Reading a nanobody interface with a bacterial hydrogenase maturation protease

The starting design is a nanobody that sits against a bacterial hydrogenase maturation protease, using its framework as well as its CDR loops. All structures and binding effects here come from computation, and none is an experimental measurement.

Target sequence: MSSRGDKLIFGLGNPILSDDSLGIRVVERLMAEHRDNGVVFETGSIGGFRILDVINGFKEVVFVDSTPGENPGSFKKLGLEDLSHSWHLTSPHTINLYTAIHLGNRLGMEMPEDIRIYVMEVNPNQEFGEELSDEVKKNIDSFVEFIKKEELGG

Starting nanobody: QVQLVESGGGLVQAGDSLTLSCAASGRTFSIRESGWFRQHPGKEREFVASIDSATGSTYYADSVKGRFTISRDDVKNMVYLQMNSLKPEDTAVYYCAALAPIDPSNPYELDVYWGQGTQVTVSS

Here is the predicted structure of the unmutated complex.
Amino acid sequence: MSSRGDKLIFGLGNPILSDDSLGIRVVERLMAEHRDNGVVFETGSIGGFRILDVINGFKEVVFVDSTPGENPGSFKKLGLEDLSHSWHLTSPHTINLYTAIHLGNRLGMEMPEDIRIYVMEVNPNQEFGEELSDEVKKNIDSFVEFIKKEELGG
Amino acid sequence: QVQLVESGGGLVQAGDSLTLSCAASGRTFSIRESGWFRQHPGKEREFVASIDSATGSTYYADSVKGRFTISRDDVKNMVYLQMNSLKPEDTAVYYCAALAPIDPSNPYELDVYWGQGTQVTVSS
Repeated sequence: MSSRGDKLIFGLGNPILSDDSLGIRVVERLMAEHRDNGVVFETGSIGGFRILDVINGFKEVVFVDSTPGENPGSFKKLGLEDLSHSWHLTSPHTINLYTAIHLGNRLGMEMPEDIRIYVMEVNPNQEFGEELSDEVKKNIDSFVEFIKKEELGG
Repeated sequence: QVQLVESGGGLVQAGDSLTLSCAASGRTFSIRESGWFRQHPGKEREFVASIDSATGSTYYADSVKGRFTISRDDVKNMVYLQMNSLKPEDTAVYYCAALAPIDPSNPYELDVYWGQGTQVTVSS
């Protein structure tokens, strides 16, 4: 058993940038609807050394994020090999998740055995605001249900 | 390309304060993020605090939040860890860390530079 629990579900984004808040809102909904020992829910932004703190001690880590795309509202599940499709887990100017895992292993930290990423496509042009776009609003319930079935037993 | 030297460790009593310092030299302009890790006796190294070089944003492990403060002095190339309300559980070797390129020809390939560590012992 990992030192912090079995599974982390982490919602990525910025709460004041419209559809960029999608990951946060989905995970907040999952947390409100589900109480399970061994599953920890968190939200926020992630980068740099913080990645090590966030993922350390969990067996499984699930990220929920947005991705720019031509079909806003469509969603899918990704593996670690598809990391480039997650807006907030890739950056040319900081340690990425793959590099963070290698560093954590070198330091003897408890790195997760499995990482899964769920993304919904959003319009790449995001505005300052708290309102989700119509396409995201139409599809967010389905996205939440999809993740619940895949990660939380329904 | 970056060298880090910690100082300020020592023996203190529970409830005391202590400031750790980390002096950086070499290609200090290339540092993207600085931080502190610690290693308890017989345990793996764990994250304590970090500060982003560009934005100044800070992040803290839950176990130290509210008690420790990371800061920096860009003129002196120093990073500090102010540790207040110390507990015996804070006893560890504290390491300064810097995230920076290891190859000047590939500035986007980052890795971590480490100091040699400074011992903090908090007696009950």

Residues are numbered sequentially along each chain, not by an antibody scheme. The binder's E33, F37, F47, S50, A97, L99 and V112 surround the target's F49, which lies in a helix. Nearby, binder Y59 hydrogen-bonds to target D53. On another target helix, R106 forms a salt bridge with binder D111, and L107 meets binder R45 and W114. Each variant is compared with the parent sequence, meaning the best design so far.

What follows from S to D at position 34 in CDR1, together with V to A at position 112 in CDR3? S34 only grazes target F49, while V112 rests on F49 and L103.

Prediction: The modelled interface improves, and both substitutions enter the parent sequence. D34 remains peripheral, and A112 keeps valine's partners. The smaller side chain may let the surfaces settle closer, though the effects are not separated.

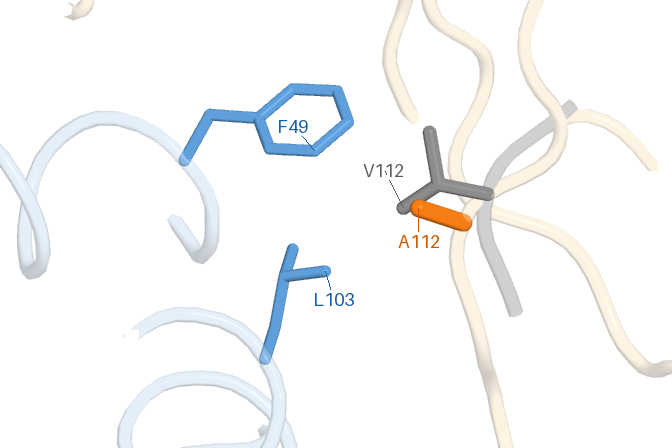
V to A at position 112 beside target F49 and L103, with the old side chain gray, the new one orange and target residues blue. Each close-up shows one of several predicted models, with close polar atoms joined by dashes; a bond that most other predictions lack is treated as absent in the text.

How does the binder take G to K at position 35 in CDR1 with S to G at position 50 in CDR2? G35 brushes target F49, and S50 lies against it.

Prediction: Predicted affinity falls sharply, and no reliable binding pose emerges. A long, charged lysine could crowd the phenyl ring, while glycine removes a side chain that supported it.

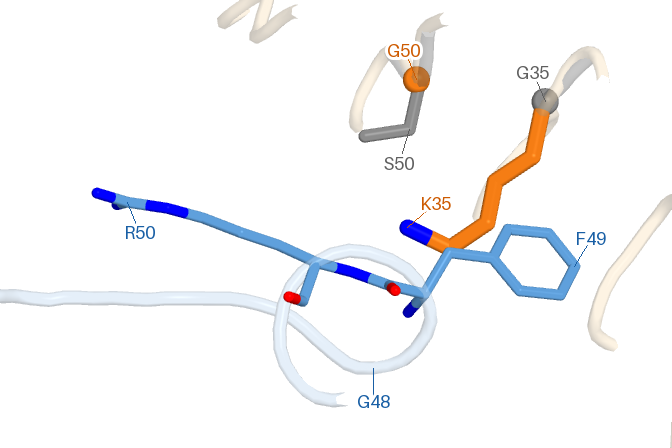
G to K at position 35 and S to G at position 50, overlaid on the earlier pose near target G48, F49 and R50.

What about D to E at position 34 with Y to S at position 108 in CDR3? D34 skims target F49, and Y108 has no persistent partner.

Prediction: The calculation is essentially indifferent, so the parent sequence stays. E34 still skims the ring and S108 finds no partner, suggesting that neither position contributes much here.

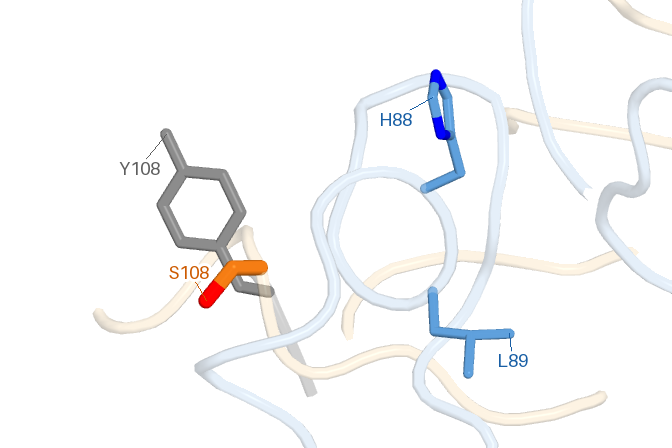
Y to S at position 108, with target H88 and L89.

Suppose we make D to I at position 34 and Y to F at position 59 in CDR2? D34 is at the edge of target F49, while Y59 contacts R50 and D53 and hydrogen-bonds to the latter.

Prediction: The pair is computed to be unfavorable. F59 keeps target R50 but loses D53, and both I34 and binder S50 lose touch with F49. Phenylalanine has no hydroxyl to donate a hydrogen bond, a plausible cost, although isoleucine may contribute.

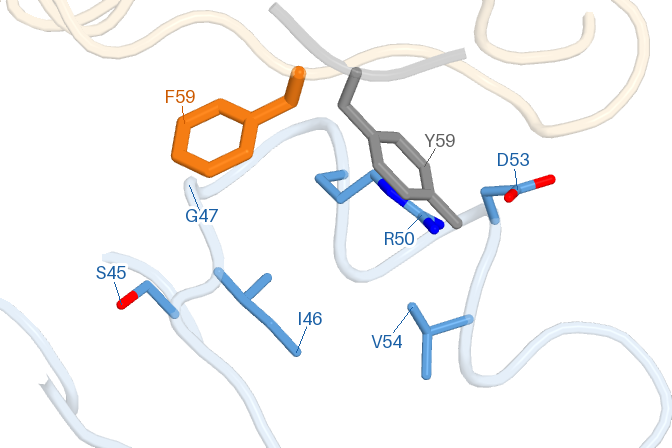
Y to F at position 59, with target residues including R50, D53 and V54.

What does E to Y at position 33 in CDR1 do alone? The glutamate lies against target F49 and hydrogen-bonds to its backbone.

Prediction: This is predicted to impair binding severely, leaving the pose uncertain. A carboxylate is well suited to accepting a backbone hydrogen bond, and a bulky phenol probably cannot reproduce that geometry.

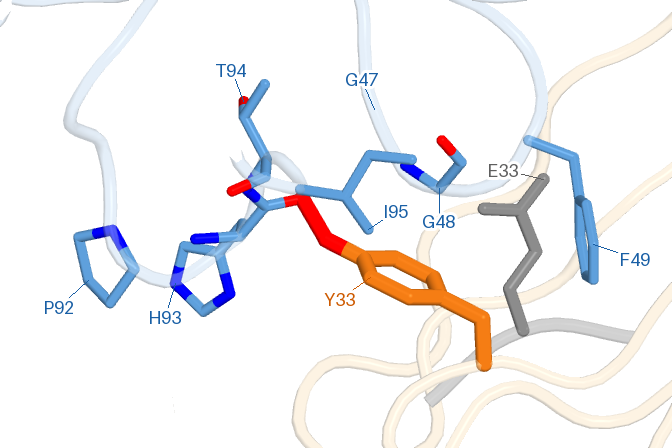
E to Y at position 33, near target G48, F49 and the P92 to I95 loop.

Next, what comes of D to L at position 34 with L to K at position 99 in CDR3? D34 scarcely meets target F49, whereas L99 packs against it.

Prediction: The modelled interface deteriorates greatly, with no dependable pose. Burying lysine's charge in a hydrophobic patch would be costly, but removing the acid at position 34 could matter too.

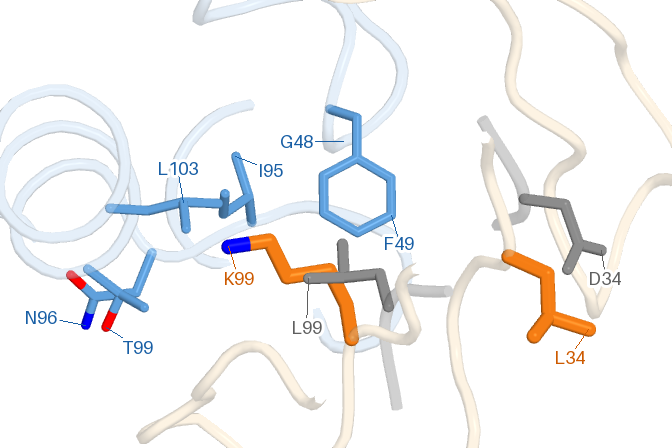
L to K at position 99 and D to L at position 34, with target residues including F49, I95 and L103.

How do L to F at position 110 and D to Y at position 111 fare in CDR3? In the parent sequence, L110 lightly touches target T99, and D111 pairs with R106.

Prediction: They are strongly disfavored by the calculation, which cannot place the binder confidently. Tyrosine cannot form the salt bridge, and the new rings may also be too bulky.

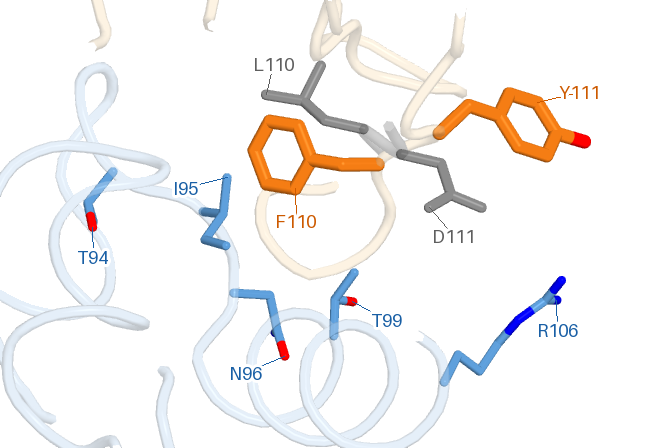
L to F at position 110 and D to Y at position 111, near target T94, I95, T99 and R106.

What if Y to F at position 59 accompanies L to G at position 110? Y59 engages target R50 and D53, and L110 just reaches T99.

Prediction: Predicted affinity falls steeply. F59 again retains only R50, and G110 makes no lasting contact. Glycine may loosen CDR3, compounding the loss of the hydrogen bond to D53.

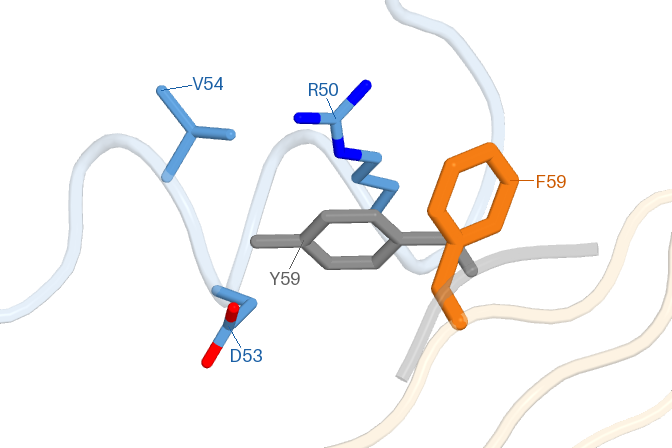
Y to F at position 59, with target R50, D53 and V54.

What happens with R to Q at position 32 in CDR1 and D to K at position 111? R32 has no regular partner, while D111 bridges to target R106.

Prediction: The combination is computed to be highly unfavorable and yields no trustworthy pose. Lysine puts a positive charge opposite arginine, so repulsion is a likely cause, though glutamine's share is unknown.

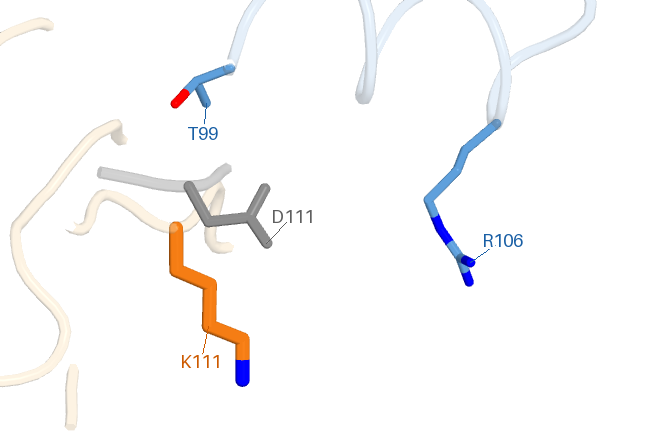
D to K at position 111, with target T99 and R106.

What is the effect of G to N at position 35 alone? The glycine lies just within reach of target F49.

Prediction: The modelled interface deteriorates badly, and the pose becomes unreliable. Glycine's value may be the space it leaves for the target's ring, which even a modest side chain would invade.

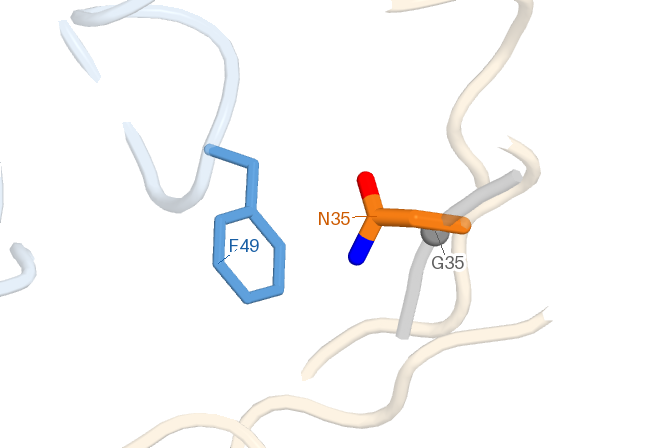
G to N at position 35, beside target F49.

And S to F at position 50 with A to T at position 112? Both existing residues contact target F49, and A112 also meets L103.

Prediction: These substitutions are predicted to impair binding greatly, and no convincing pose is found. Both add bulk around F49, so either could overfill its pocket.

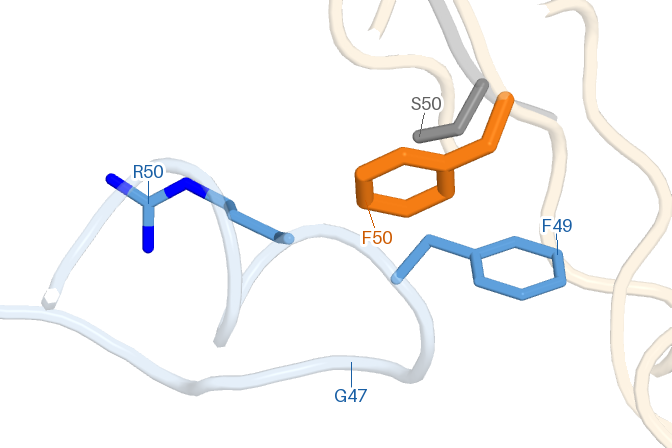
S to F at position 50, with target G47, F49 and R50.

Does L to I at position 110 matter? The leucine makes only a glancing contact with target T99.

Prediction: Predicted affinity rises, and I110 joins the parent sequence. It packs against the target loop at H93, T94 and I95. The two residues are isomers, so the gain probably reflects shape, with isoleucine branching closer to the backbone.

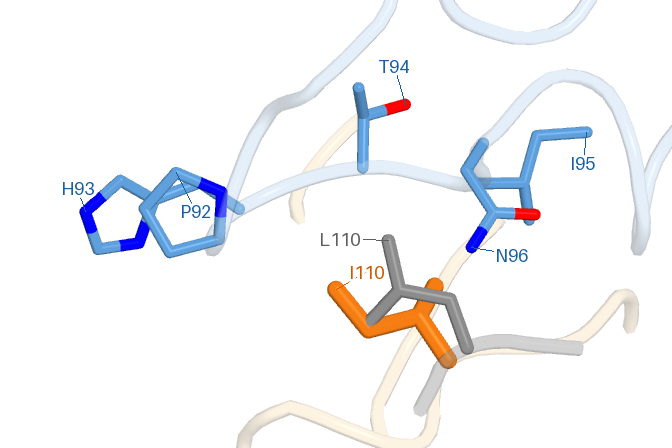
L to I at position 110, beside the target stretch from P92 to N96.

What does S to A at position 50 bring? The serine sits against target F49.

Prediction: Computed binding is about the same, and serine is retained. Alanine makes the same contact, suggesting that small size matters more here than the hydroxyl.

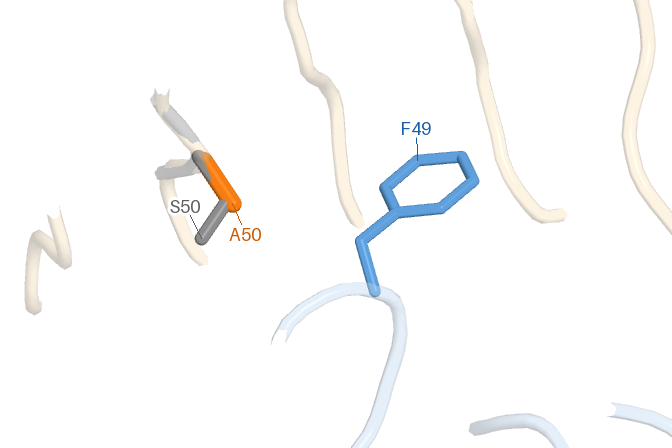
S to A at position 50, beside target F49.

How does G to Y at position 35 turn out? Glycine has only marginal contact with the aromatic target F49.

Prediction: It is heavily disfavored by the calculation, with no credible pose. Aromatic rings can stack, but only given room. Lysine, asparagine and tyrosine differ chemically yet all add volume, which points to crowding.

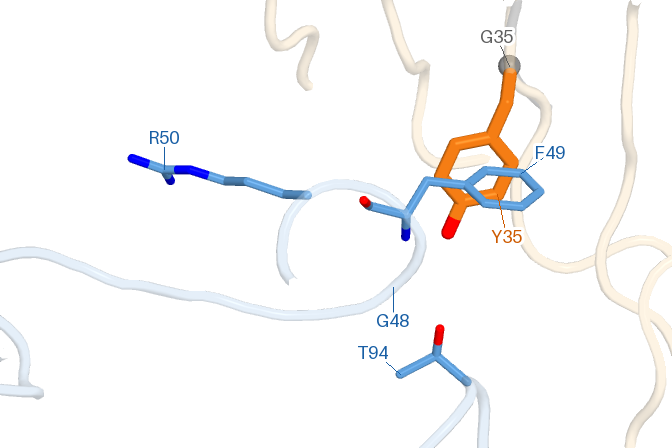
G to Y at position 35, superimposed on the earlier pose near target G48, F49, R50 and T94.

What of I to V at position 102 in CDR3 with A to V at position 112? I102 has no stable target contact, while A112 touches F49 and L103.

Prediction: Predicted affinity falls. V102 stays off the target and V112 keeps the same partners, so the contacts offer no explanation. The result agrees with the first variant in favoring alanine at position 112, though neither isolates it.

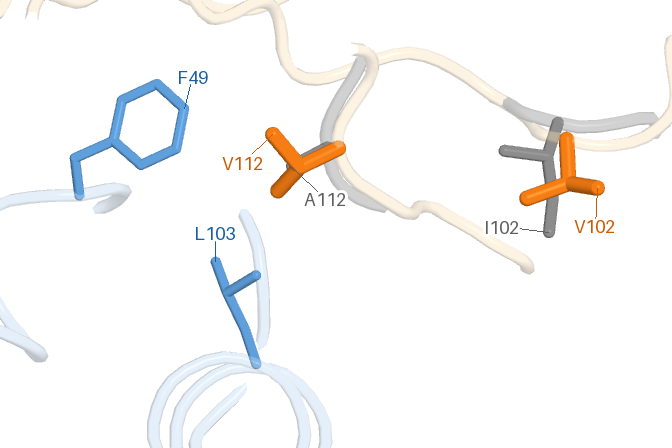
A to V at position 112 and I to V at position 102, with target F49 and L103.

What results from Y to W at position 59 with L to A at position 99? Y59 contacts target R50 and hydrogen-bonds to D53, while L99 now touches G48, F49 and I95.

Prediction: The pair is predicted to improve binding, and both pass into the parent sequence. W59 preserves the packing and the hydrogen bond, which its indole NH can donate. A99 keeps F49 and I95. Elsewhere, binder R32 gains a hydrogen bond to the backbone of target H93 and packs on T94, while binder E33 hydrogen-bonds to T94. Alanine may let this loop approach, but either substitution could be responsible.

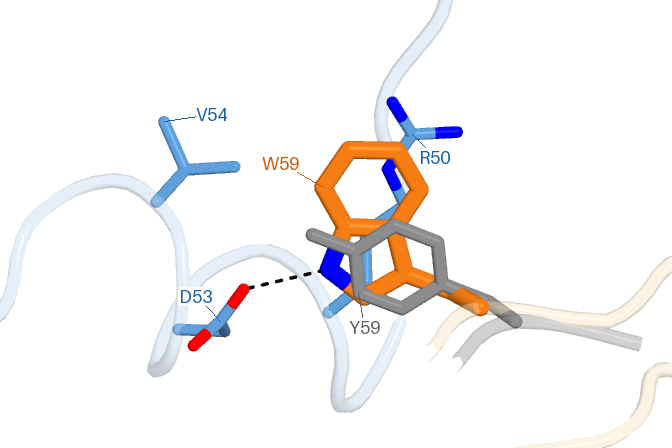
Y to W at position 59, with target R50, D53 and V54.

What changes with N to D at position 106 and E to D at position 109, both in the binder's CDR3? Neither residue consistently touches the target.

Prediction: The pair is computed to be roughly neutral and is not carried forward. Both aspartates also lack steady contacts, which probably explains the indifference.

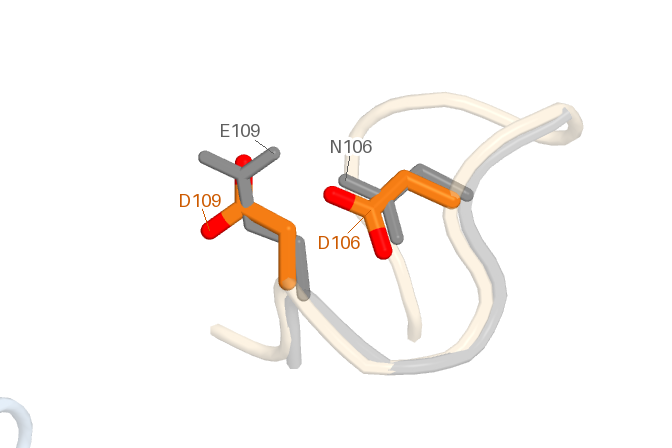
N to D at position 106 and E to D at position 109, with no target residue close enough to show.

The best design overall carries D34, W59, A99, I110 and A112. Its predicted binding is far better than that of the start, with moderate confidence in the modelled interface.

Final nanobody: QVQLVESGGGLVQAGDSLTLSCAASGRTFSIREDGWFRQHPGKEREFVASIDSATGSTWYADSVKGRFTISRDDVKNMVYLQMNSLKPEDTAVYYCAAAAPIDPSNPYEIDAYWGQGTQVTVSS

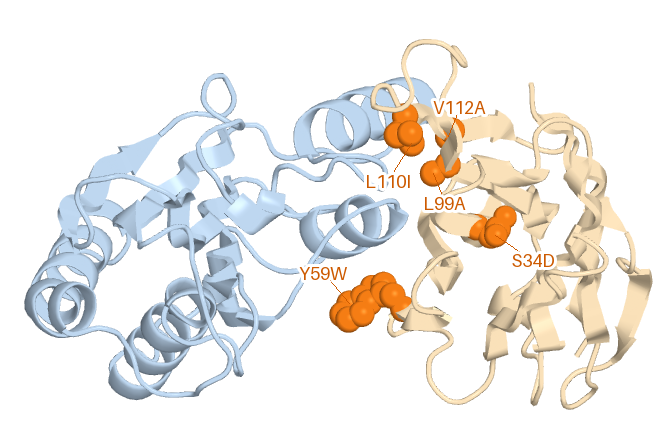
The final complex, with the target pale blue, the binder pale orange and side chains that differ from the start as orange spheres.

What does this target want? The predictions favor a roomy, largely hydrophobic pocket for target F49, lined by binder F37, F47 and A97, with glycine at position 35, serine or alanine at 50, and probably alanine at 99 and 112. Around it, they favor binder E33 bonding to the F49 backbone, an aromatic hydrogen-bond donor at position 59 facing target D53, and an acid at 111 facing target R106. Binder I110 and R32 engage the target's H93 to I95 loop, while W114 covers target L103 and L107. The calculation argues against crowding F49, placing lysine in its pocket, or giving up the hydrogen bonds and salt bridge around its rim.